Sequence changes in a nanobody against a DUF2642 domain-containing protein from Bacillaceae

The target is a DUF2642 domain-containing protein from Bacillaceae, a member of a family whose name marks it as a domain of unknown function; the sequence used here may be one domain of a longer protein. The binder is a nanobody, a single antibody domain of 122 residues that contacts its target mainly through three loops, CDR1, CDR2 and CDR3. All structures here are predicted, and every statement about better or worse binding rests on interface scores computed from those structures, not on a measurement.

Target sequence: MEKNYPSFIHLIDSYLYETLKQLNQKEVIVQTTKGTVSGYLKKVMPDHIVVYSGGSDFHIRIQQIVWVIPKR

Starting nanobody sequence: QVQLQESGGGLVQAGGSLRLSCAVSGSLSSISILGWYRQAPGKQREFVASISSGGKTVYRDSVKGRFTISRDNAKNTVYLQMNSLKPEDTAVYYCNALDILSPSDLRWRLYWGQGTQVTVSS

Co-folded model of the target and the binder:
């Protein structure tokens, strides 16, 4: 969403951040503006998350997240 | 049970505009995310835009400044205003709803519409 300068202050709906914290250390599906990442939610930070998927850590800016759900 | 009905697709010349509508029948929870996705032939479905129940919007980079998502809570409808259309915007556009039934119990449901064709001719 951010074009010129990324915001380091998280602007996501408070629901999304609370959901991310509840899903920490669980398998998730993350829809981003650029694609879907399915994997293990390793870390939730105020400005980004880390998802382990396919042998790699994906560092995803929270403002790029559309939604997150638990993997079933 | 929630159902999504898209409308407003069609054929338009490059540079033109279309407005897509998605009527939501049934009841969504107080926490929900509505959005638009698109799929061109031979390609994977891709995110276009979303709007949360709180009103926050997110856009795919390639559509920022050209497309605007909005919702009318009284009519239970989400819109996608598409301006300055390009041939690469040609796709079937799908409405989508993520309904958060219980955040504390991690209960949710994901709904999809049937899609509406948008064709942008050069």
């Amino acid at each position: 969403m951010e074009k010129n300068y990324p915001s380091f202050i998280h602007l996501i709906d408070s629901y999304l951040y609370e959901t991310l914290k509840q899903l920490n250390q669980k398998e998730v599906i993350v829809q981003t503006t650029k694609g879907t990442v399915s994997g293990y939610l390793k870390k939730v930070m105020p400005d980004h998350i880390v998802v382990y998927s396919g042998g790699s850590d994906f560092h995803i800016r929270i403002q790029q997240i559309v939604w997150v759900i638990p993997k079933r | 049970q929630v159902q999504l009905q898209e409308s407003g697709g069609g054929l338009v010349q490059a540079g033109g505009s279309l407005r897509l509508s998605c009527a939501v029948s049934g009841s969504l929870s107080s926490i929900s995310i509505l959005g638009w996705y698109r799929q061109a032939p031979g390609k994977q479905r891709e995110f276009v835009a979303s709007i949360s129940s709180g009103g926050k919007t997110v856009y795919r980079d390639s559509v920022k400044g050209r497309f605007t998502i909005s919702r009318d809570n009284a009519k239970n409808t989400v819109y996608l205003q598409m301006n300055s259309l390009k041939p690469e915007d040609t796709a079937v556009y799908y409405c989508n709803a993520l309904d958060i039934l219980s955040p504390s119990d991690l209960r949710w449901r994901l709904y999809w519409g049937q899609g509406t064709q948008v064709t942008v001719s050069s």

Residues are numbered sequentially along each chain, so the nanobody numbers do not follow an antibody numbering scheme. The site on the target combines three kinds of surface. Helical residues supply Tyr15, Leu16, Thr19, Gln22 and Leu23, with Ile62 and Gln63 from a second segment. Strands supply Gln31, Thr32 and the run Val66, Trp67, Val68, Ile69 and Pro70. Loops add Ile12, Asp13, Thr33, Lys34, Ile65 and Arg72. The site is therefore largely greasy and aromatic, with an acidic residue at Asp13 and basic ones at Lys34 and Arg72. The starting nanobody is not placed reliably on this surface by the prediction, so its own contacts cannot be described. In what follows, each step is compared with the parent, meaning the best design up to that point.

The first step makes one mutation in CDR3 of the starting nanobody, Ser104 to Lys. What Ser104 touches is unknown, because the starting pose is unreliable. Predicted binding is improved, and the Lys104 design becomes the parent. In its model, Lys104 makes only a light contact with target Gln22. A plausible reason is that the long, polar lysine side chain can reach the polar glutamine, though so slight a contact explains little by itself.

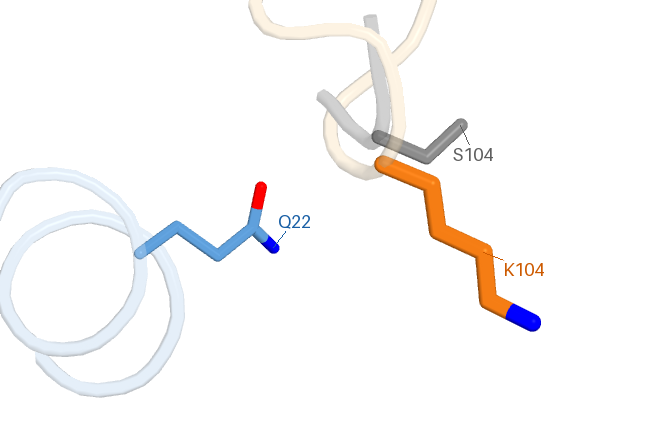
Close-up of the mutation Ser104 to Lys near target residue Gln22, with the old side chain in gray, the new one in orange and the target in blue. In every panel, a dashed line is a polar contact in that particular model; the text counts only contacts that most of the models share.

The next step combines three mutations: Ile33 to Thr in CDR1, and Asn96 to Gln and Leu106 to Phe in CDR3. In the parent, Ile33 packs against target Tyr15, Asn96 lightly touches Trp67, and Leu106 packs against Gln22 and Leu23. Together the mutations are predicted to be harmful, and the parent is kept. The variant has no reliable pose, so its new contacts cannot be read. The loss of greasy surface at position 33 may contribute, but the three mutations are not separated and none can be blamed alone.

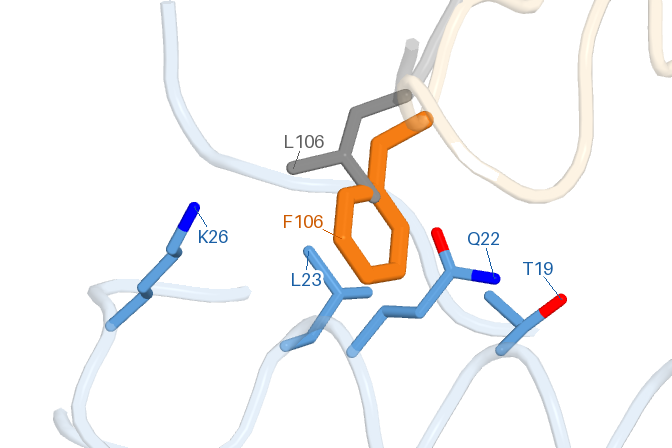
Close-up of Leu106 to Phe, laid onto the earlier design's pose, with target residues Thr19, Gln22, Leu23 and Lys26.

Three mutations in CDR2 follow: Ser50 to Val, Gly54 to Pro and Tyr59 to Phe. In the parent, Ser50 grazes target Val66, Tyr59 grazes Thr33, and Gly54 has no lasting contact with the target. The combination is predicted to be strongly harmful, and the parent stays as it is. Again the modelled complex is too uncertain to give contacts. Since the original contacts are slight, they do not account for so large a loss, and the share of each mutation remains unknown.

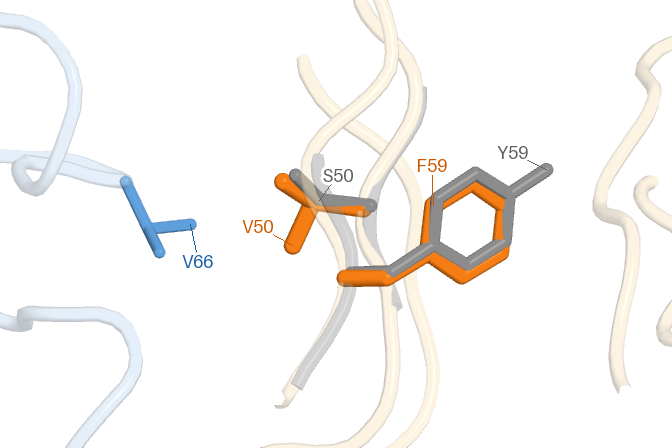
Close-up of Ser50 to Val and Tyr59 to Phe, laid onto the earlier design's pose, with target residue Val66.

The mutation Ile100 to Lys, in CDR3, is tried alone. Ile100 packs against target Tyr15 in the parent, a greasy side chain against an aromatic ring. Predicted binding is greatly reduced, so Ile100 is retained. No dependable pose remains from which to read what Lys100 does. The likely reason is that a charged side chain is a poor substitute for a greasy one in a contact of this kind.

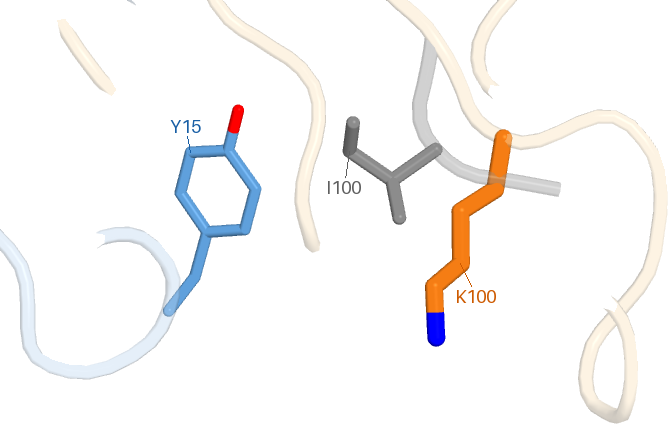
Close-up of Ile100 to Lys, laid onto the earlier design's pose, with target residue Tyr15.

Position 54 in CDR2 is now changed by itself, Gly54 to Tyr. The parent's glycine has no side chain and no steady contact with the target. The mutation is predicted to be harmful, and the parent is unchanged. The position of Tyr54 is not predicted with confidence, so no new contact can be credited to it. The large ring may simply be too bulky for this part of the loop.

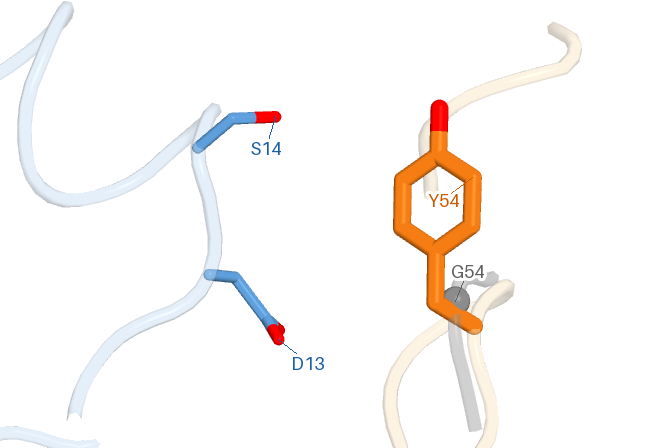
Close-up of Gly54 to Tyr, with target residues Asp13 and Ser14.

In CDR3, the next mutation is Pro103 to Met. In the parent, the backbone of Pro103 forms a hydrogen bond with target Gln22. Predicted binding is unchanged, and because there is no gain the parent keeps Pro103. The methionine side chain now packs against Tyr15, Glu18 and Thr19. One reading is that this added packing is offset by the loss of the backbone hydrogen bond, leaving the mutation harmless but not helpful.

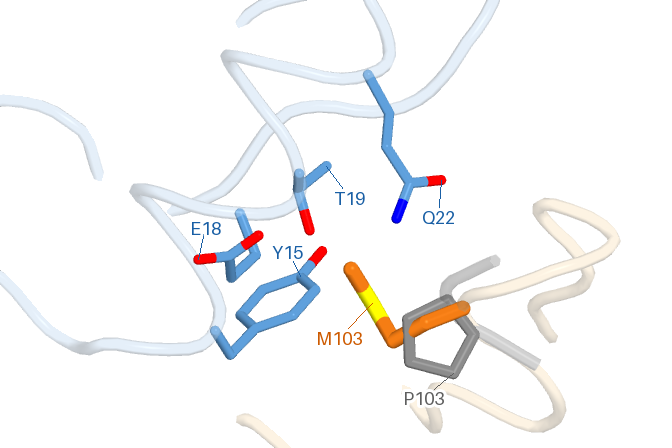
Close-up of Pro103 to Met, with target residues Tyr15, Glu18, Thr19 and Gln22.

Leu110 to Tyr tests another CDR3 position. Leu110 packs against target Trp67 in the parent. The mutation is predicted to be strongly harmful and is not carried forward. The model gives no trustworthy contacts for Tyr110. Tyrosine is larger than leucine and carries a polar hydroxyl group, and either feature could disturb a compact greasy contact.

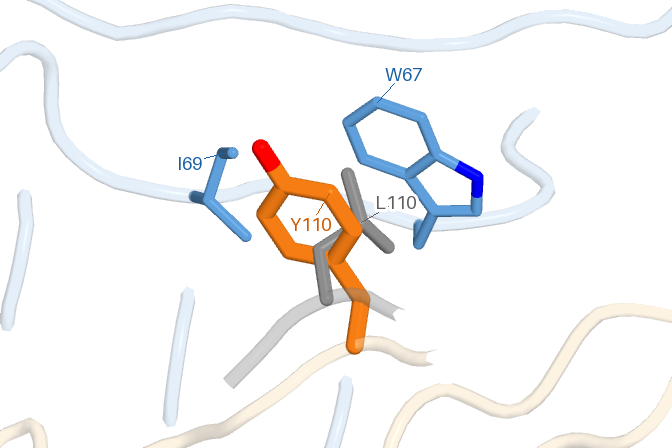
Close-up of Leu110 to Tyr, with target residues Trp67 and Ile69.

A subtler mutation comes next, Leu98 to Ile, also in CDR3. In the parent, Leu98 packs against target Trp67 and Ile69. Predicted binding falls sharply, and the parent retains Leu98. The contacts of Ile98 cannot be read with any confidence. Leucine and isoleucine are equally large and both greasy, so the likely issue is shape: the two side chains branch at different points.

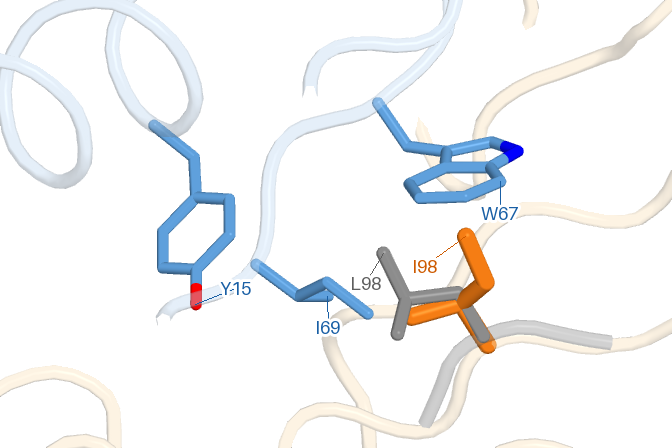
Close-up of Leu98 to Ile, with target residues Tyr15, Trp67 and Ile69.

Position 54 is revisited with a much smaller side chain, Gly54 to Ser. As before, the parent's Gly54 makes no steady contact. The mutation is predicted to be harmless, with binding unchanged, and the parent keeps its glycine. Ser54 lightly touches target Ile9 and Ile12, and elsewhere the nanobody's Asp61 gains a salt bridge with target Lys34. Serine's small size may explain why it is tolerated here; why the new salt bridge brings no predicted gain is not clear from the contacts.

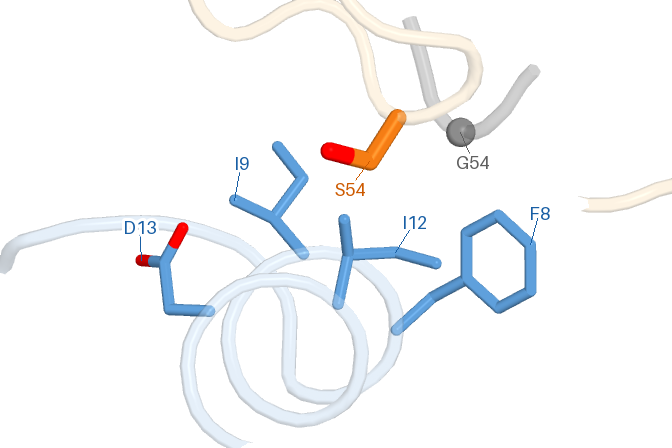
Close-up of Gly54 to Ser, with target residues Phe8, Ile9, Ile12 and Asp13.

Also in CDR2, Lys56 is mutated to Arg. Lys56 only brushes target His10 in the parent. The mutation is predicted to be helpful, and the Arg56 design becomes the new parent. The arginine side chain hydrogen-bonds to the backbone of target Leu11, Ile62 and Ile65, and packs against Ile12 and Asp13. Both residues are positively charged, but arginine's larger polar group can form more hydrogen bonds at once, which probably suits this stretch of exposed backbone.

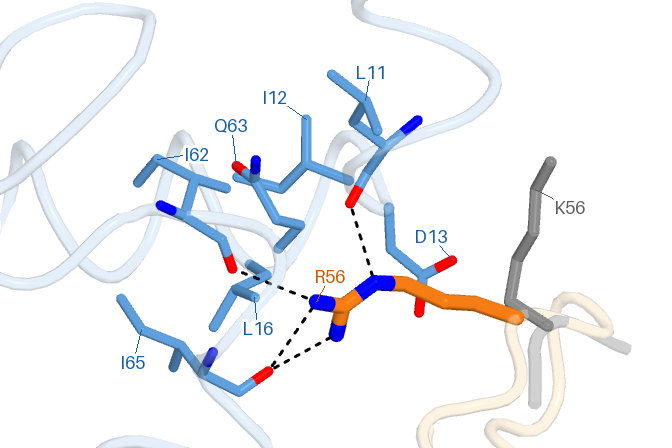
Close-up of Lys56 to Arg, with target residues Leu11, Ile12, Asp13, Leu16, Ile62, Gln63 and Ile65.

With Arg56 in place, the next mutation is Ser52 to Pro in CDR2. Ser52 forms a hydrogen bond with target Asp13 in the parent. Predicted binding is heavily reduced, and Ser52 stays. The variant's pose is too uncertain to show what surrounds Pro52. The simplest explanation is that proline's side chain has no polar group with which to replace the serine's bond to Asp13.

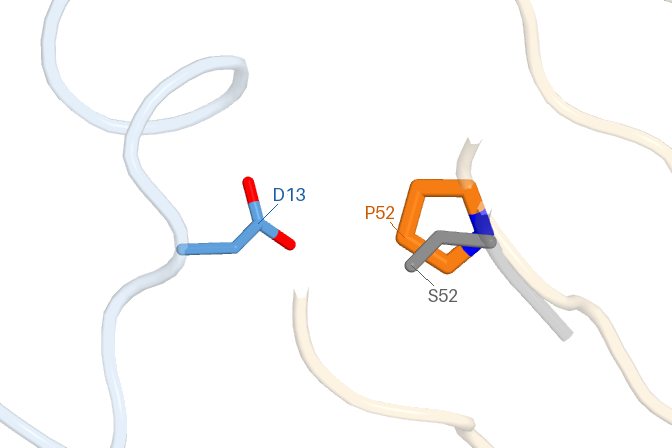
Close-up of Ser52 to Pro, with target residue Asp13.

Position 103 in CDR3 is changed again, this time Pro103 to Ile. In the current parent, Pro103 makes only a light contact with target Gln22. Predicted binding is improved, and the Ile103 design becomes the parent. Ile103 packs against Tyr15 and Glu18. Its greasy side chain probably gains from covering the Tyr15 ring, although Met103 made similar contacts in the earlier parent without a predicted benefit, so the contacts do not fully explain the difference.

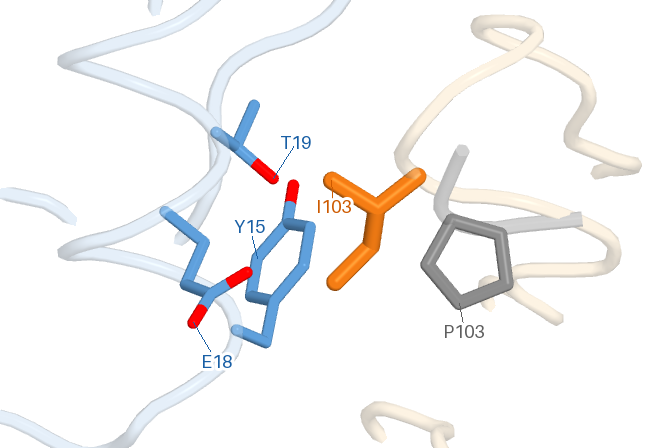
Close-up of Pro103 to Ile, with target residues Tyr15, Glu18 and Thr19.

In CDR1, Ile33 is mutated to Tyr. Ile33 packs against both Tyr15 and Trp67 of the target in the parent. Predicted binding is unchanged, and the parent keeps Ile33. Tyr33 packs against Trp67 only. Around it, the nanobody's Ile103 gains packing on target Thr19 and Leu23, and the Trp108 side chain gains a hydrogen bond to the backbone of Pro70; meanwhile Ile100 loses its packing on Tyr15, and Leu106 loses Gln22 and Leu23. These gains and losses may roughly cancel.

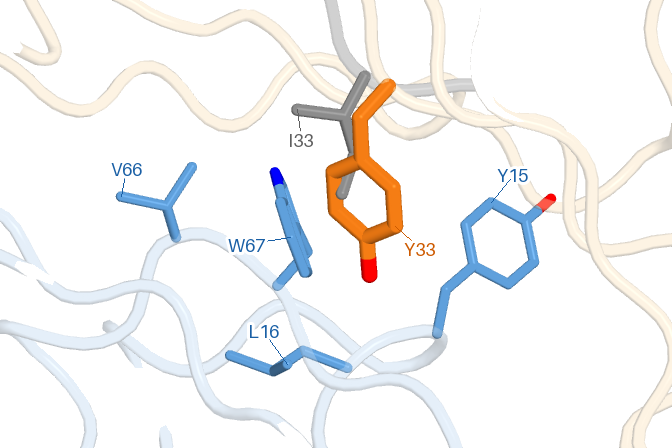
Close-up of Ile33 to Tyr, with target residues Tyr15, Leu16, Val66 and Trp67.

The same parent then receives three mutations together: Ile33 to Tyr in CDR1, with Leu106 to Gly and Arg109 to Glu in CDR3. Here Ile33 packs against Tyr15 and Trp67, Leu106 packs against Gln22 and Leu23, and Arg109 has no steady target contact. The combination is predicted to be helpful and becomes the new parent. Tyr33 packs against Trp67, Gly106 lightly touches Pro70, and Glu109 lightly touches Arg72. The Ile103 and Trp108 gains seen with Tyr33 alone appear again, as does the loss of Ile100 packing on Tyr15. Because Tyr33 alone leaves predicted binding unchanged, the improvement depends on adding Gly106 and Glu109, but their shares are not separated. The opposite charges of Glu109 and Arg72 may help.

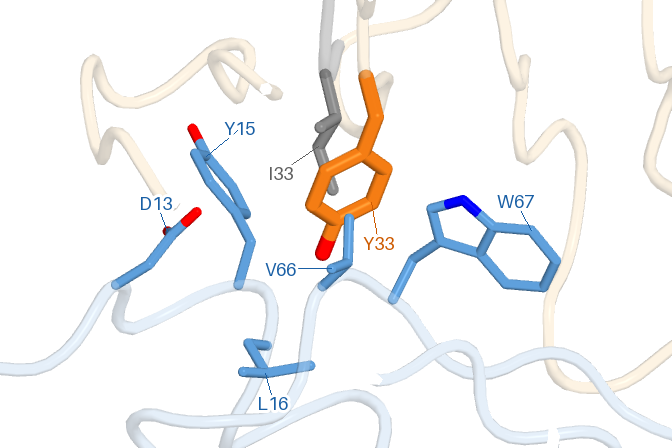
Close-up of Ile33 to Tyr in the triple mutant, with target residues Asp13, Tyr15, Leu16, Val66 and Trp67.

Trp108 to Phe, in CDR3, is tested on this parent. Trp108 packs against target Ile69, Pro70 and Arg72; its side chain hydrogen-bonds to the backbone of Pro70, and its own backbone hydrogen-bonds to Arg72. The mutation is predicted to be strongly harmful, and Trp108 is kept. Phe108 retains only the packing on Ile69. Phenylalanine is smaller and has no polar group in its ring, so it cannot replace the side-chain hydrogen bond.

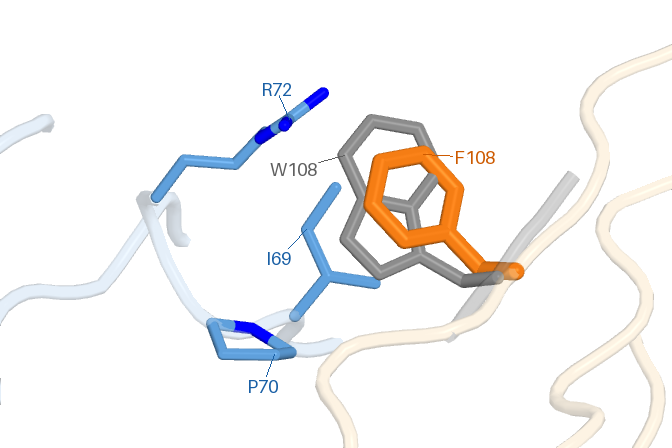
Close-up of Trp108 to Phe, with target residues Ile69, Pro70 and Arg72.

The last step mutates Tyr33 to His in CDR1. Tyr33 packs against target Trp67 in the parent. Predicted binding is reduced, and Tyr33 remains. His33 still packs against Trp67, so the listed contacts do not explain the loss; histidine's smaller, more polar ring may make that packing less favorable.

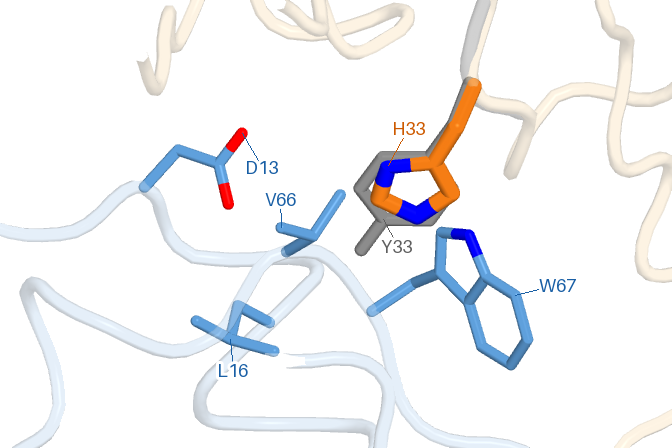
Close-up of Tyr33 to His, with target residues Asp13, Leu16, Val66 and Trp67.

The best design overall is thus the triple mutant carrying Tyr33, Gly106 and Glu109 on top of Lys104, Arg56 and Ile103. Its predicted binding is greatly improved over the starting nanobody, and its interface is modelled with confidence.

Best nanobody sequence: QVQLQESGGGLVQAGGSLRLSCAVSGSLSSISYLGWYRQAPGKQREFVASISSGGRTVYRDSVKGRFTISRDNAKNTVYLQMNSLKPEDTAVYYCNALDILSIKDGRWELYWGQGTQVTVSS

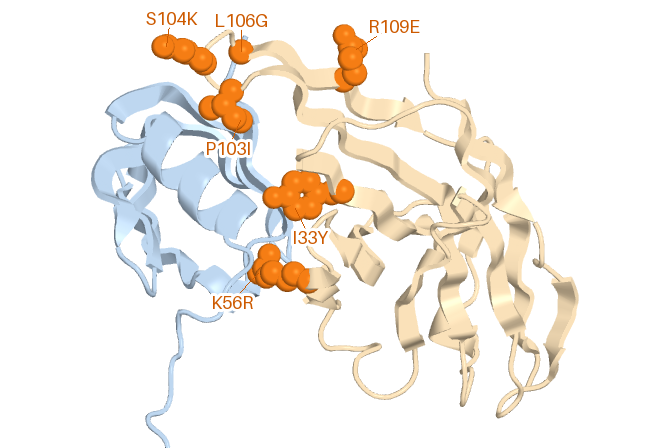
The whole complex of the final design, with the target in pale blue, the nanobody in pale orange and the side chains that differ from the start as orange spheres.

Taken together, the predictions favor a binder that covers the target's greasy and aromatic surface with closely fitted side chains and adds a few well-placed polar contacts. In CDR3, Leu98 packs on Trp67 and Ile69, and even isoleucine is predicted to be a poor replacement. Trp108 covers Ile69, Pro70 and Arg72 while hydrogen-bonding to the Pro70 backbone, so a large aromatic residue with a polar ring group is favored over phenylalanine. Position 103 favors isoleucine, which packs on Thr19, Gln22 and Leu23 in the final model. Leucine at 110 is favored over tyrosine, and a charge at position 100 is best avoided, even though Ile100 no longer packs on Tyr15 in the final design.

In CDR1, Ile31 packs on Tyr15, while position 33 accepts isoleucine or tyrosine against Trp67 but disfavors histidine. In CDR2, Ser52 should keep its hydrogen bond to Asp13, and arginine is favored at 56 for its contacts with Asp13 and the backbone of Ile62 and Ile65. Position 54 tolerates glycine or serine, but not the bulk of tyrosine. Two framework residues also contribute: Tyr37 packs on Gln31 and hydrogen-bonds to Trp67, and Phe47 packs on Thr33 and Val66. Lysine at 104 is favored over serine, though its contact is slight. Glycine at 106 and glutamate at 109 are favored only as a pair alongside Tyr33, and the mutations tried at 50, 59 and 96 were never tested alone, so their individual effects remain open.